What an antibody needs to bind a RusA family endodeoxyribonuclease

Let's begin with a lysine. It sits on a strand of our target, a RusA family crossover junction endodeoxyribonuclease from Clostridia. In the starting antibody Fv, aromatic rings lie against its long side chain while a glutamate meets its charged tip. Nothing here rests on binding measurements; every structure and effect is predicted.

The target: MAKFKPSEPYKSGVRLITKWCFPRGKHQDGEYRTTKPDTDNLQKMLKDCMTALGFWSDDAFVASEICEKFWAEVSGIYIKVEML

The starting Fv: VH: QVQLQQSDAELVKPGASVKISCKASGYIFTHFEIHWAKQKPEQGLEWIGYIWPKYGITKYNEKFKGKATLTADKSSSTAYMQLNSLTSEDSAVYFCKRFASAHWGQGTTLTVSS VL: DIQMTQSPASLSVSVGETVTITCRASENIYNGLAWYQQKQGKSPQLLVYAASRLFDGVPSRFSGSGSGTQYSLKINSLQSEDFGSYYCQHYYFDTYTFGGGTRLEIK

The predicted pose of the binder on its target:
């Protein structure tokens, strides 16, 4: 996580793009997960972590978010930061 | 069941362009990026780029900028890769792969020959 | 860019032997690494993801390990169907890099 941060905090607005992929069990691969955890809780936790790591001085710079939850064959948290 | 069906092998002349297709089924096409990789004969895999069909967001390996153009048609659940200004260095097998999946296309062989 | 250095490039071994293939990343990749097997003329098949998670249906003789910049794929008691090529790939944080591959051949 830390090495993917910019050398200086972002100084302008950013778009944070996340895909939260959970082990699918019996669910169809790629199906939206519509059960807990809530997307706002996941994003708050992530942005708090990224702020503490120095991606930005205040998460207010995150002007745009795309957050999706999925059941997937290959689970994980997939993150992209775009400058606006 | 996730499946990625690629278009048939192509034999083309230097300087031409080619468009390789990757038709997806078994999941909602717009949910995940489609990645593309190149493999020259008897050589390793090289990542080209991806397209996220829902938003049209693309990313390219710098090496392939200007060479490859990635597009998607949501209505047909098909991703495309166009390769321009072909040379013998472009002769390879090209694979598509869905993000967050074990599933790859079967590969499309491109032969660029004078 | 993250560079992935895979070794050995080729290996000649007998059925029943134990094999270890390594990938070294130029930077910490936080276990964002997958291992693929590829038979000649076929597409790659996923063995391991997240450095150590065995994909469903993959035989337990395969295992992945490592952290930081150093990762390994181990094959215990090699079977005849395990010969082919092996690749690691880094895939987290919107970056994607394959290792150079390892050709595993029958001795």
């Amino acid at each position: 996580m830390a090495k993917f941060k910019p050398s200086e905090p972002y100084k302008s607005g950013v778009r944070l793009i996340t895909k939260w992929c959970f082990p699918r069990g019996k669910h169809q691969d790629g199906e939206y997960r519509t059960t807990k955890p809530d997307t706002d809780n996941l994003q708050k936790m992530l942005k708090d972590c990224m702020t503490a790591l120095g991606f930005w001085s205040d998460d207010a710079f995150v002007a745009s978010e795309i957050c999706e939850k999925f059941w997937a064959e290959v689970s994980g948290i997939y993150i992209k930061v775009e400058m606006l | 069941q996730v499946q990625l069906q690629q278009s048939d092998a192509e034999l083309v002349k230097p300087g031409a362009s080619v468009k390789i297709s990757c038709k997806a089924s078994g999941y909602i096409f717009t949910h995940f990026e489609i990645h593309w990789a190149k493999q020259k004969p008897e050589q390793g895999l090289e990542w080209i780029g991806y397209i996220w069909p829902k938003y049209g967001i693309t990313k390219y390996n710098e090496k392939f900028k200007g060479k490859a153009t990635l597009t998607a048609d949501k209505s047909s659940s098909t991703a495309y890769m166009q390769l321009n200004s072909l040379t013998s260095e472009d002769s390879a097998v090209y694979f598509c792969k869905r993000f967050a999946s074990a599933h790859w296309g079967q590969g499309t062989t491109l032969t660029v020959s004078s | 860019d993250i560079q992935m250095t895979q070794s050995p490039a080729s290996l000649s071994v007998s059925v029943g032997e134990t094999v270890t293939i390594t990938c070294r990343a130029s930077e910490n990749i936080y276990n964002g690494l997958a291992w693929y097997q590829q038979k000649q003329g076929k597409s790659p098949q996923l063995l391991v993801y997240a450095a150590s998670r065995l994909f469903d249906g993959v035989p337990s003789r395969f295992s992945g390990s490592g952290s930081g910049t150093q990762y390994s794929l181990k094959i215990n008691s090699l079977q005849s169907e395990d010969f082919g090529s092996y690749y690691c790939q880094h895939y987290y944080f919107d970056t994607y890099t394959f290792g150079g591959g390892t050709r595993l051949e029958i001795k």

Numbering runs sequentially along each chain. Antibody residues are marked heavy or light, and all others belong to the target. Each trial is compared with the parent sequence, the best design so far.

Trial 1. Heavy Y55W, R98H and A102N with light N28E rank worse. The new tryptophan still rests on Ile66, but CDR-H3 gives up its salt bridge to Asp29 and hydrogen bonds to Glu73. Those polar losses are the likely cost.

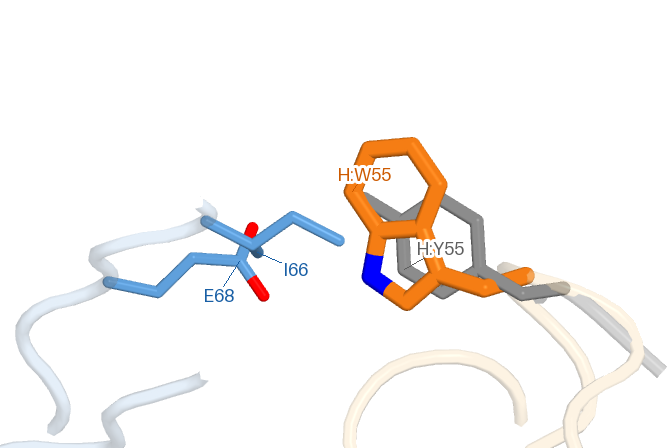
Heavy Y55W near Ile66 and Glu68, with the old side chain gray, the new one orange and target residues blue. These views use one predicted model apiece and draw its polar contacts as dashes; some don't hold up in repeat predictions, and the text doesn't count them.

Trial 2. Heavy W52L, in CDR-H2, is predicted to be harmless. Tryptophan covers Ile17 and Lys19, our opening lysine, whereas leucine only grazes Lys19. Heavy Glu33 switches its salt bridge from Lys19 to Lys80, perhaps compensating. We keep the parent sequence.

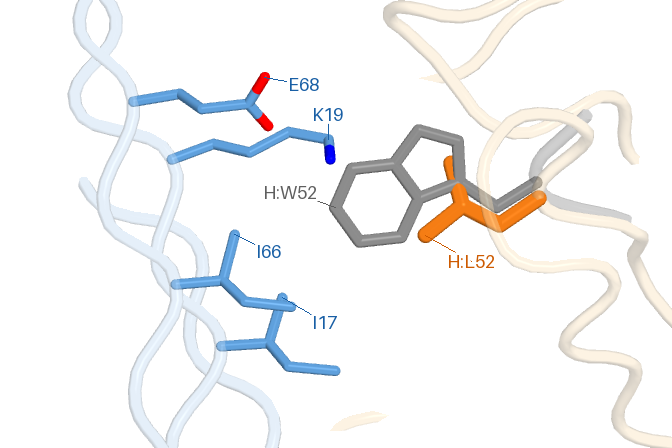
Heavy W52L beside Ile17, Lys19, Ile66 and Glu68.

Trial 3. Heavy H31L, W52D and R98H are predicted to bind far worse. The original residues hydrogen-bond to the Gly30 backbone, cover Ile17 and Lys19, and pair with Asp29, respectively. The variant has no reliable pose, so we cannot tell which loss matters most.

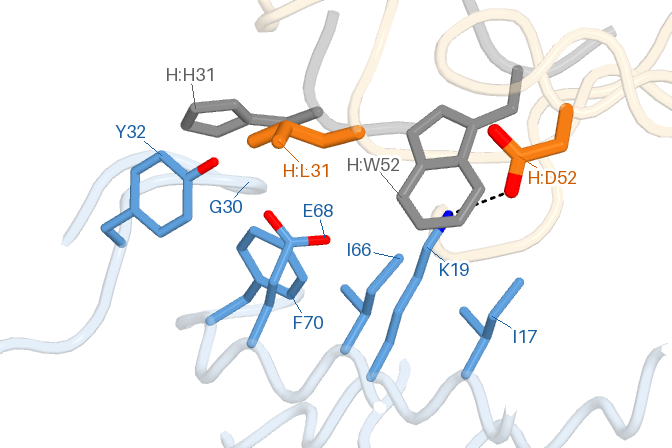
Heavy H31L and W52D around Ile17, Lys19, Gly30, Tyr32 and Phe70.

Trial 4. Light N28E, H90L and F93V leave the ranking about level. The first two positions hardly meet the target. Valine in CDR-L3 loses most of phenylalanine's packing on Met1, Phe4 and Ile79, though a new hydrogen bond from light Tyr92 to the Met1 backbone may offset that. None is kept.

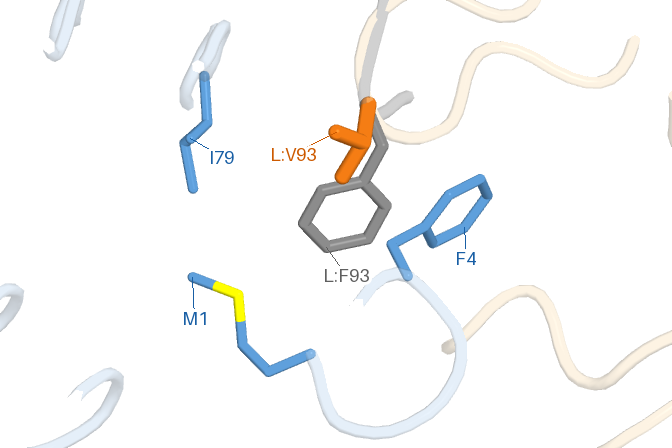
Light F93V with Met1, Phe4 and Ile79.

Trial 5. Heavy F99L is predicted to improve binding greatly. Phenylalanine in CDR-H3 lies against Lys19 and Tyr78, and leucine retains the Tyr78 contact. Nearby, the heavy His31 backbone gains a hydrogen bond to Lys19, and heavy Glu33 a salt bridge to Lys80. A smaller hydrophobic residue may let its neighbors settle closer. This becomes the parent sequence.

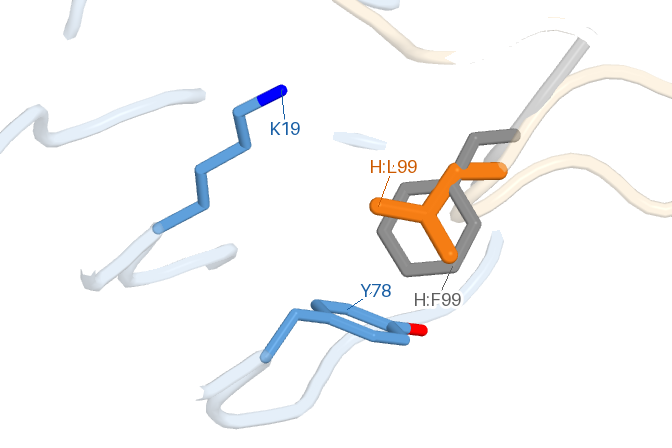
Heavy F99L next to Lys19 and Tyr78.

Trial 6. With heavy Y50V, Y55L and L99A, predicted affinity is far lower. Side chains that rest on Lys80, Ile66 and Tyr78 all shrink, and no dependable pose emerges. Plausibly, too much packing surface disappears at once.

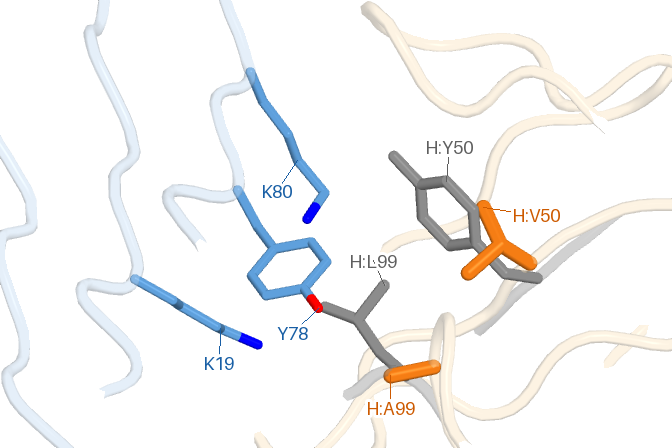
Heavy L99A and Y50V, laid onto the earlier pose, near Lys19, Tyr78 and Lys80.

Trial 7. Heavy A102S with light G32N and F93M ranks better. Serine keeps alanine's backbone hydrogen bond to Glu73 and adds one from its hydroxyl. Flexible methionine reaches Phe55, Ile79 and Val81, where phenylalanine met Phe4 and Ile79, while asparagine just brushes Ile77. We cannot divide the credit, and all three enter the parent sequence.

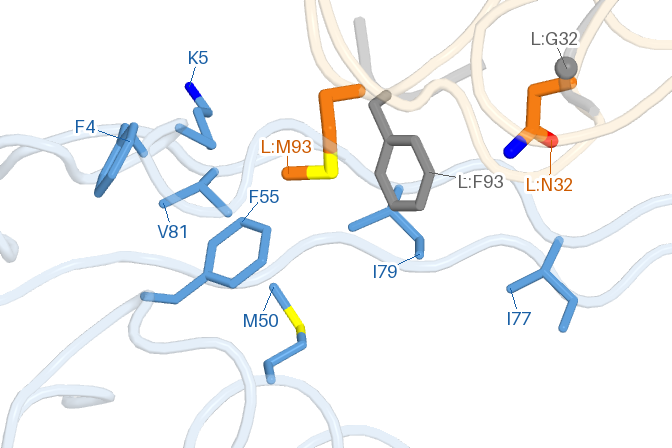
Light F93M and G32N among Phe4, Phe55, Ile77, Ile79 and Val81.

Trial 8. Heavy F32L, K54R and L99F are predicted to be very harmful. Leucine in CDR-H1 holds Phe70 but loses Gly30, and arginine holds Tyr32 but loses lysine's salt bridge to Glu68. With phenylalanine back against Lys19, the hydrogen bond and salt bridge gained in trial 5 vanish, hinting at crowding.

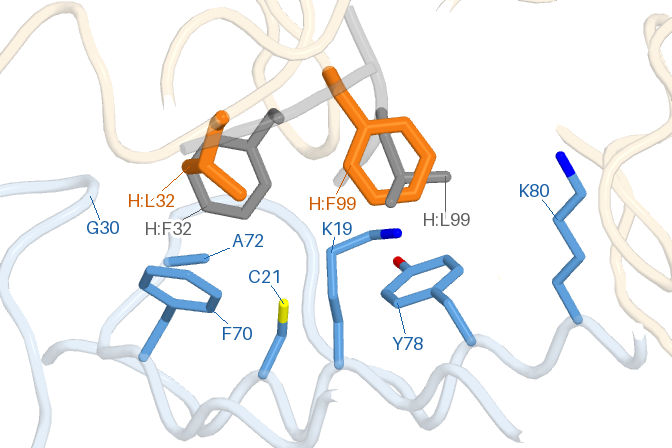
Heavy F32L and L99F near Lys19, Gly30, Phe70 and Tyr78.

Trial 9. Heavy F32Y and S101D with light N28L and Y96T rank far worse. Tyrosine gains hydrogen bonds to Asp29 and Gly30 but leaves Phe70. Aspartate replaces a serine that hydrogen-bonds to Glu73, probably bringing charge repulsion, and the heavy Ala100 backbone lets go of Val74. The two light positions have little target contact either way.

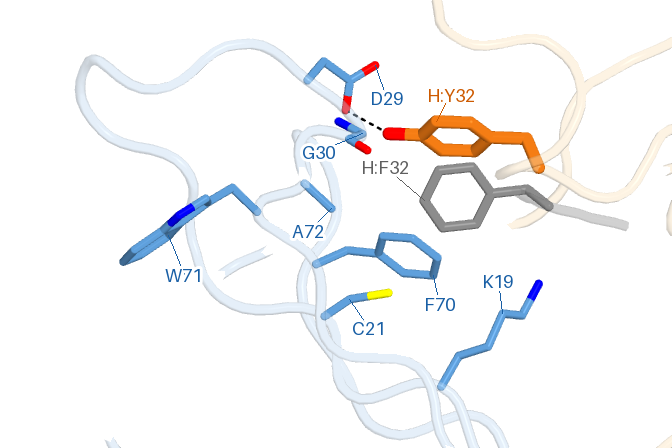
Heavy F32Y beside Asp29, Gly30 and Phe70.

Trial 10. Heavy Y27F, Y55S and H103N plus light Y92R are predicted to impair binding. Arginine finds new contacts with Lys3, and heavy positions 27 and 103 remain marginal. Serine, however, loses tyrosine's packing on Ile66, and heavy His31 releases Lys19, which may outweigh the gain.

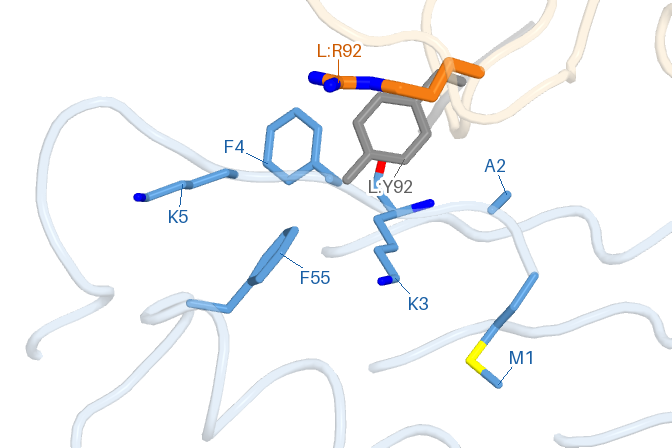
Light Y92R near Met1, Lys3, Phe4 and Phe55.

Trial 11. Heavy F32L and E33D with light E27D and F55L are predicted to bind better. Heavy Leu32 keeps Phe70, and the shorter heavy Asp33 pairs with Lys19 while giving up Lys80. Light Asp27 now lies against Lys3, light Leu55 eases off Glu73, and CDR-H2 gains contacts with Glu68. With gains and losses so mixed, the contacts single out no cause. All four join the parent sequence.

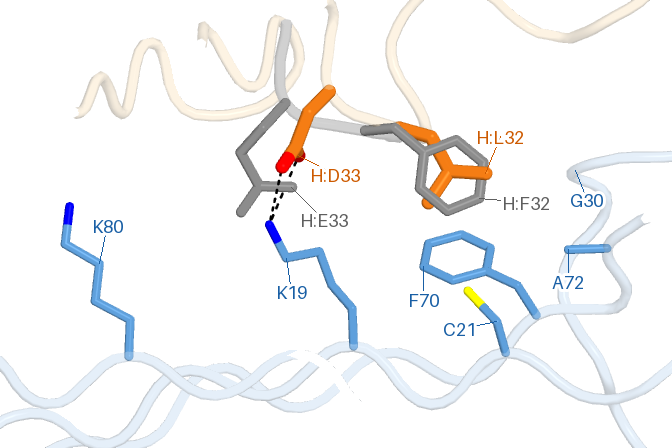
Heavy F32L and E33D with Lys19, Gly30, Phe70 and Lys80.

Trial 12. Heavy R98F with light Y49L, M93Q and D94Y ranks far worse. Salt bridges to Asp29 and Lys80 disappear, light position 49 leaves Val74, and polar glutamine abandons most of methionine's hydrophobic patch. The pose shifts, as we might expect when several anchors go together.

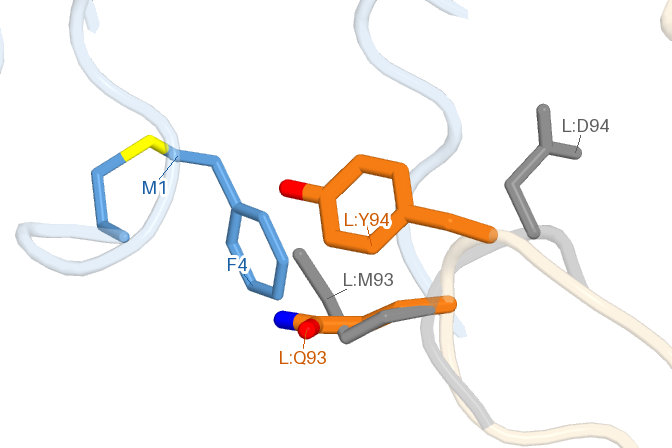
Light M93Q and D94Y near Met1 and Phe4, with the old binder laid onto the new pose.

Trial 13. Heavy K54R makes no real difference to predicted affinity. Arginine drops lysine's hydrogen bond to Tyr32 but keeps the Glu68 salt bridge, so either positive residue seems to serve. The parent sequence stands.

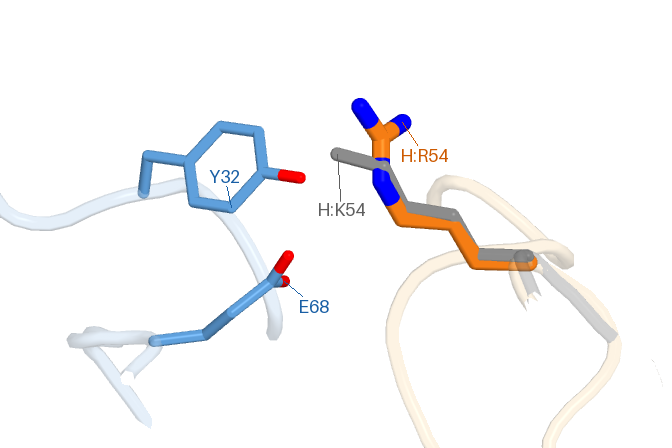
Heavy K54R with Tyr32 and Glu68.

Trial 14. Light R53Y ranks about the same. This CDR-L2 arginine only skims Ser75, and tyrosine makes no lasting contact, so there is apparently little to lose. We keep arginine.

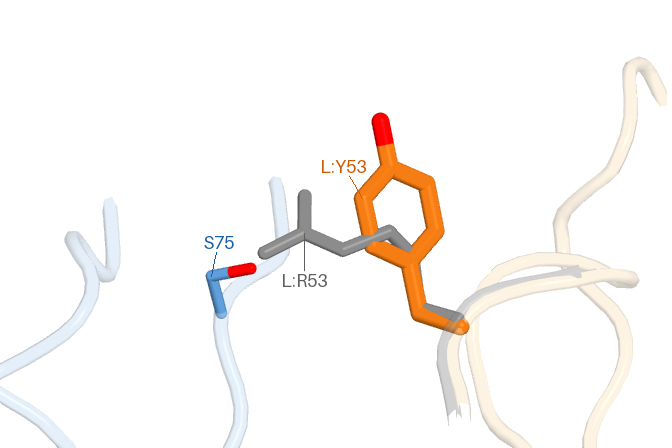
Light R53Y near Ser75.

Trial 15. Heavy L99F, now alone, is predicted to bind worse. Both side chains touch Lys19 and Tyr78, but with phenylalanine, neighboring heavy Ala100 loses its packing on Cys21 and Tyr78. As trial 5 suggests, the ring seems too bulky for this spot.

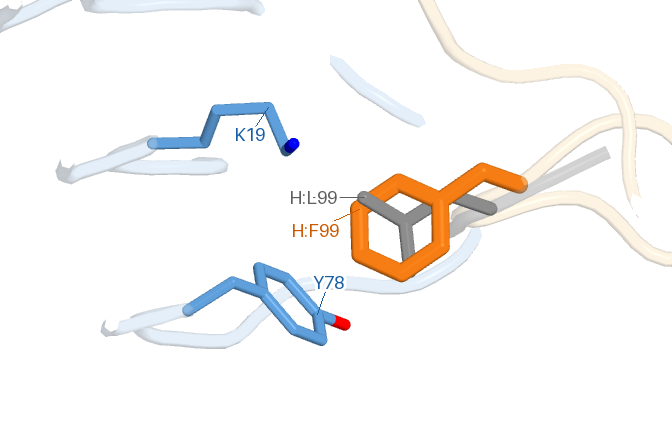
Heavy L99F against Lys19 and Tyr78.

Trial 16. Light Y49N is predicted to impair binding severely. This framework tyrosine rests on Val74, while the small, polar asparagine makes no steady contact. The pose shifts, taking heavy Leu32 off Phe70 and heavy Leu99 off Lys19. Trial 12 also replaces this tyrosine and shifts, so the ring probably helps orient the whole Fv.

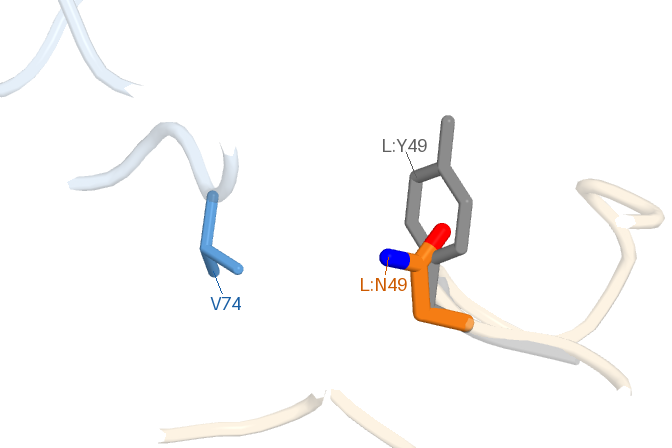
Light Y49N near Val74, with the old binder laid onto the new pose.

Trial 17. Heavy D33V and K54V with light D27A and Y96F rank far worse. The first two remove the charges that pair with Lys19 and Glu68, and alanine replaces the aspartate against Lys3. No trustworthy pose remains, so lost charge pairing is only our inference.

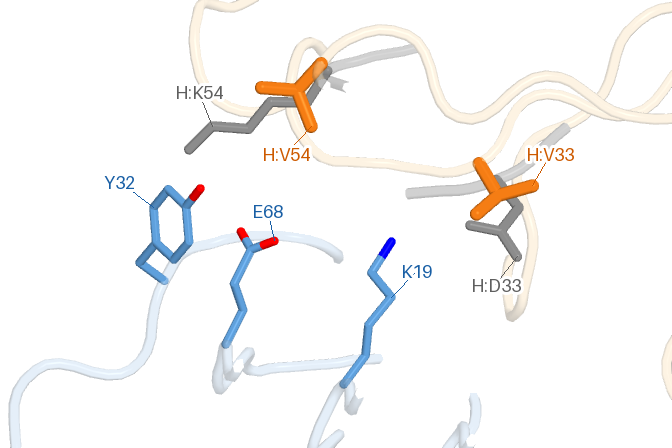
Heavy K54V and D33V near Lys19, Tyr32 and Glu68.

The best design is therefore the one from trial 11, predicted to bind far better than the start, with a confidently modelled interface. It carries heavy F32L, E33D, F99L and A102S, and light E27D, G32N, F55L and F93M.

Its sequence: VH: QVQLQQSDAELVKPGASVKISCKASGYIFTHLDIHWAKQKPEQGLEWIGYIWPKYGITKYNEKFKGKATLTADKSSSTAYMQLNSLTSEDSAVYFCKRLASSHWGQGTTLTVSS VL: DIQMTQSPASLSVSVGETVTITCRASDNIYNNLAWYQQKQGKSPQLLVYAASRLLDGVPSRFSGSGSGTQYSLKINSLQSEDFGSYYCQHYYMDTYTFGGGTRLEIK

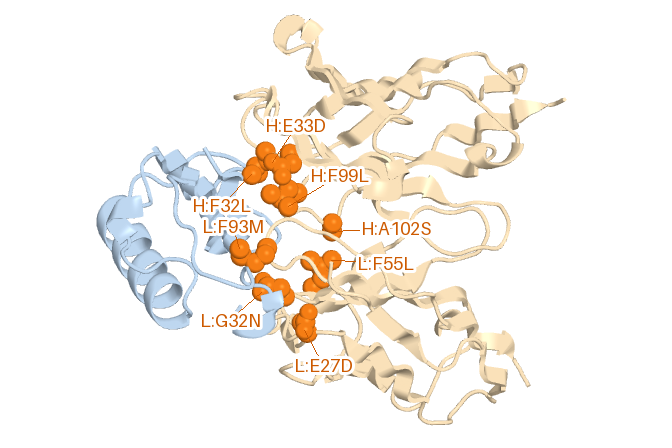
The final complex, with the target pale blue, the binder pale orange and side chains that differ from the start as orange spheres.

So what does this target want? The clearest evidence comes from single mutations. The predictions favor leucine over phenylalanine at heavy 99, against Lys19 and Tyr78, and a tyrosine at light 49, resting on Val74. They tolerate leucine at heavy 52 and tyrosine at light 53.

Mostly on the evidence of combined mutations, they also favor complementary charges: an acid at heavy 33 for Lys19, lysine or arginine at heavy 54 for Glu68, arginine at heavy 98 for Asp29, and aspartate at light 94 for Lys80. Serine at heavy 102 suits Glu73, while hydrophobic side chains suit Phe70 at heavy 32 and the patch of Phe4, Phe55 and Ile79 at light 93. The predictions argue against crowding Lys19 with a ring at heavy 99, placing an acid at heavy 101 beside Glu73, removing several salt bridges together, or taking the ring off Val74.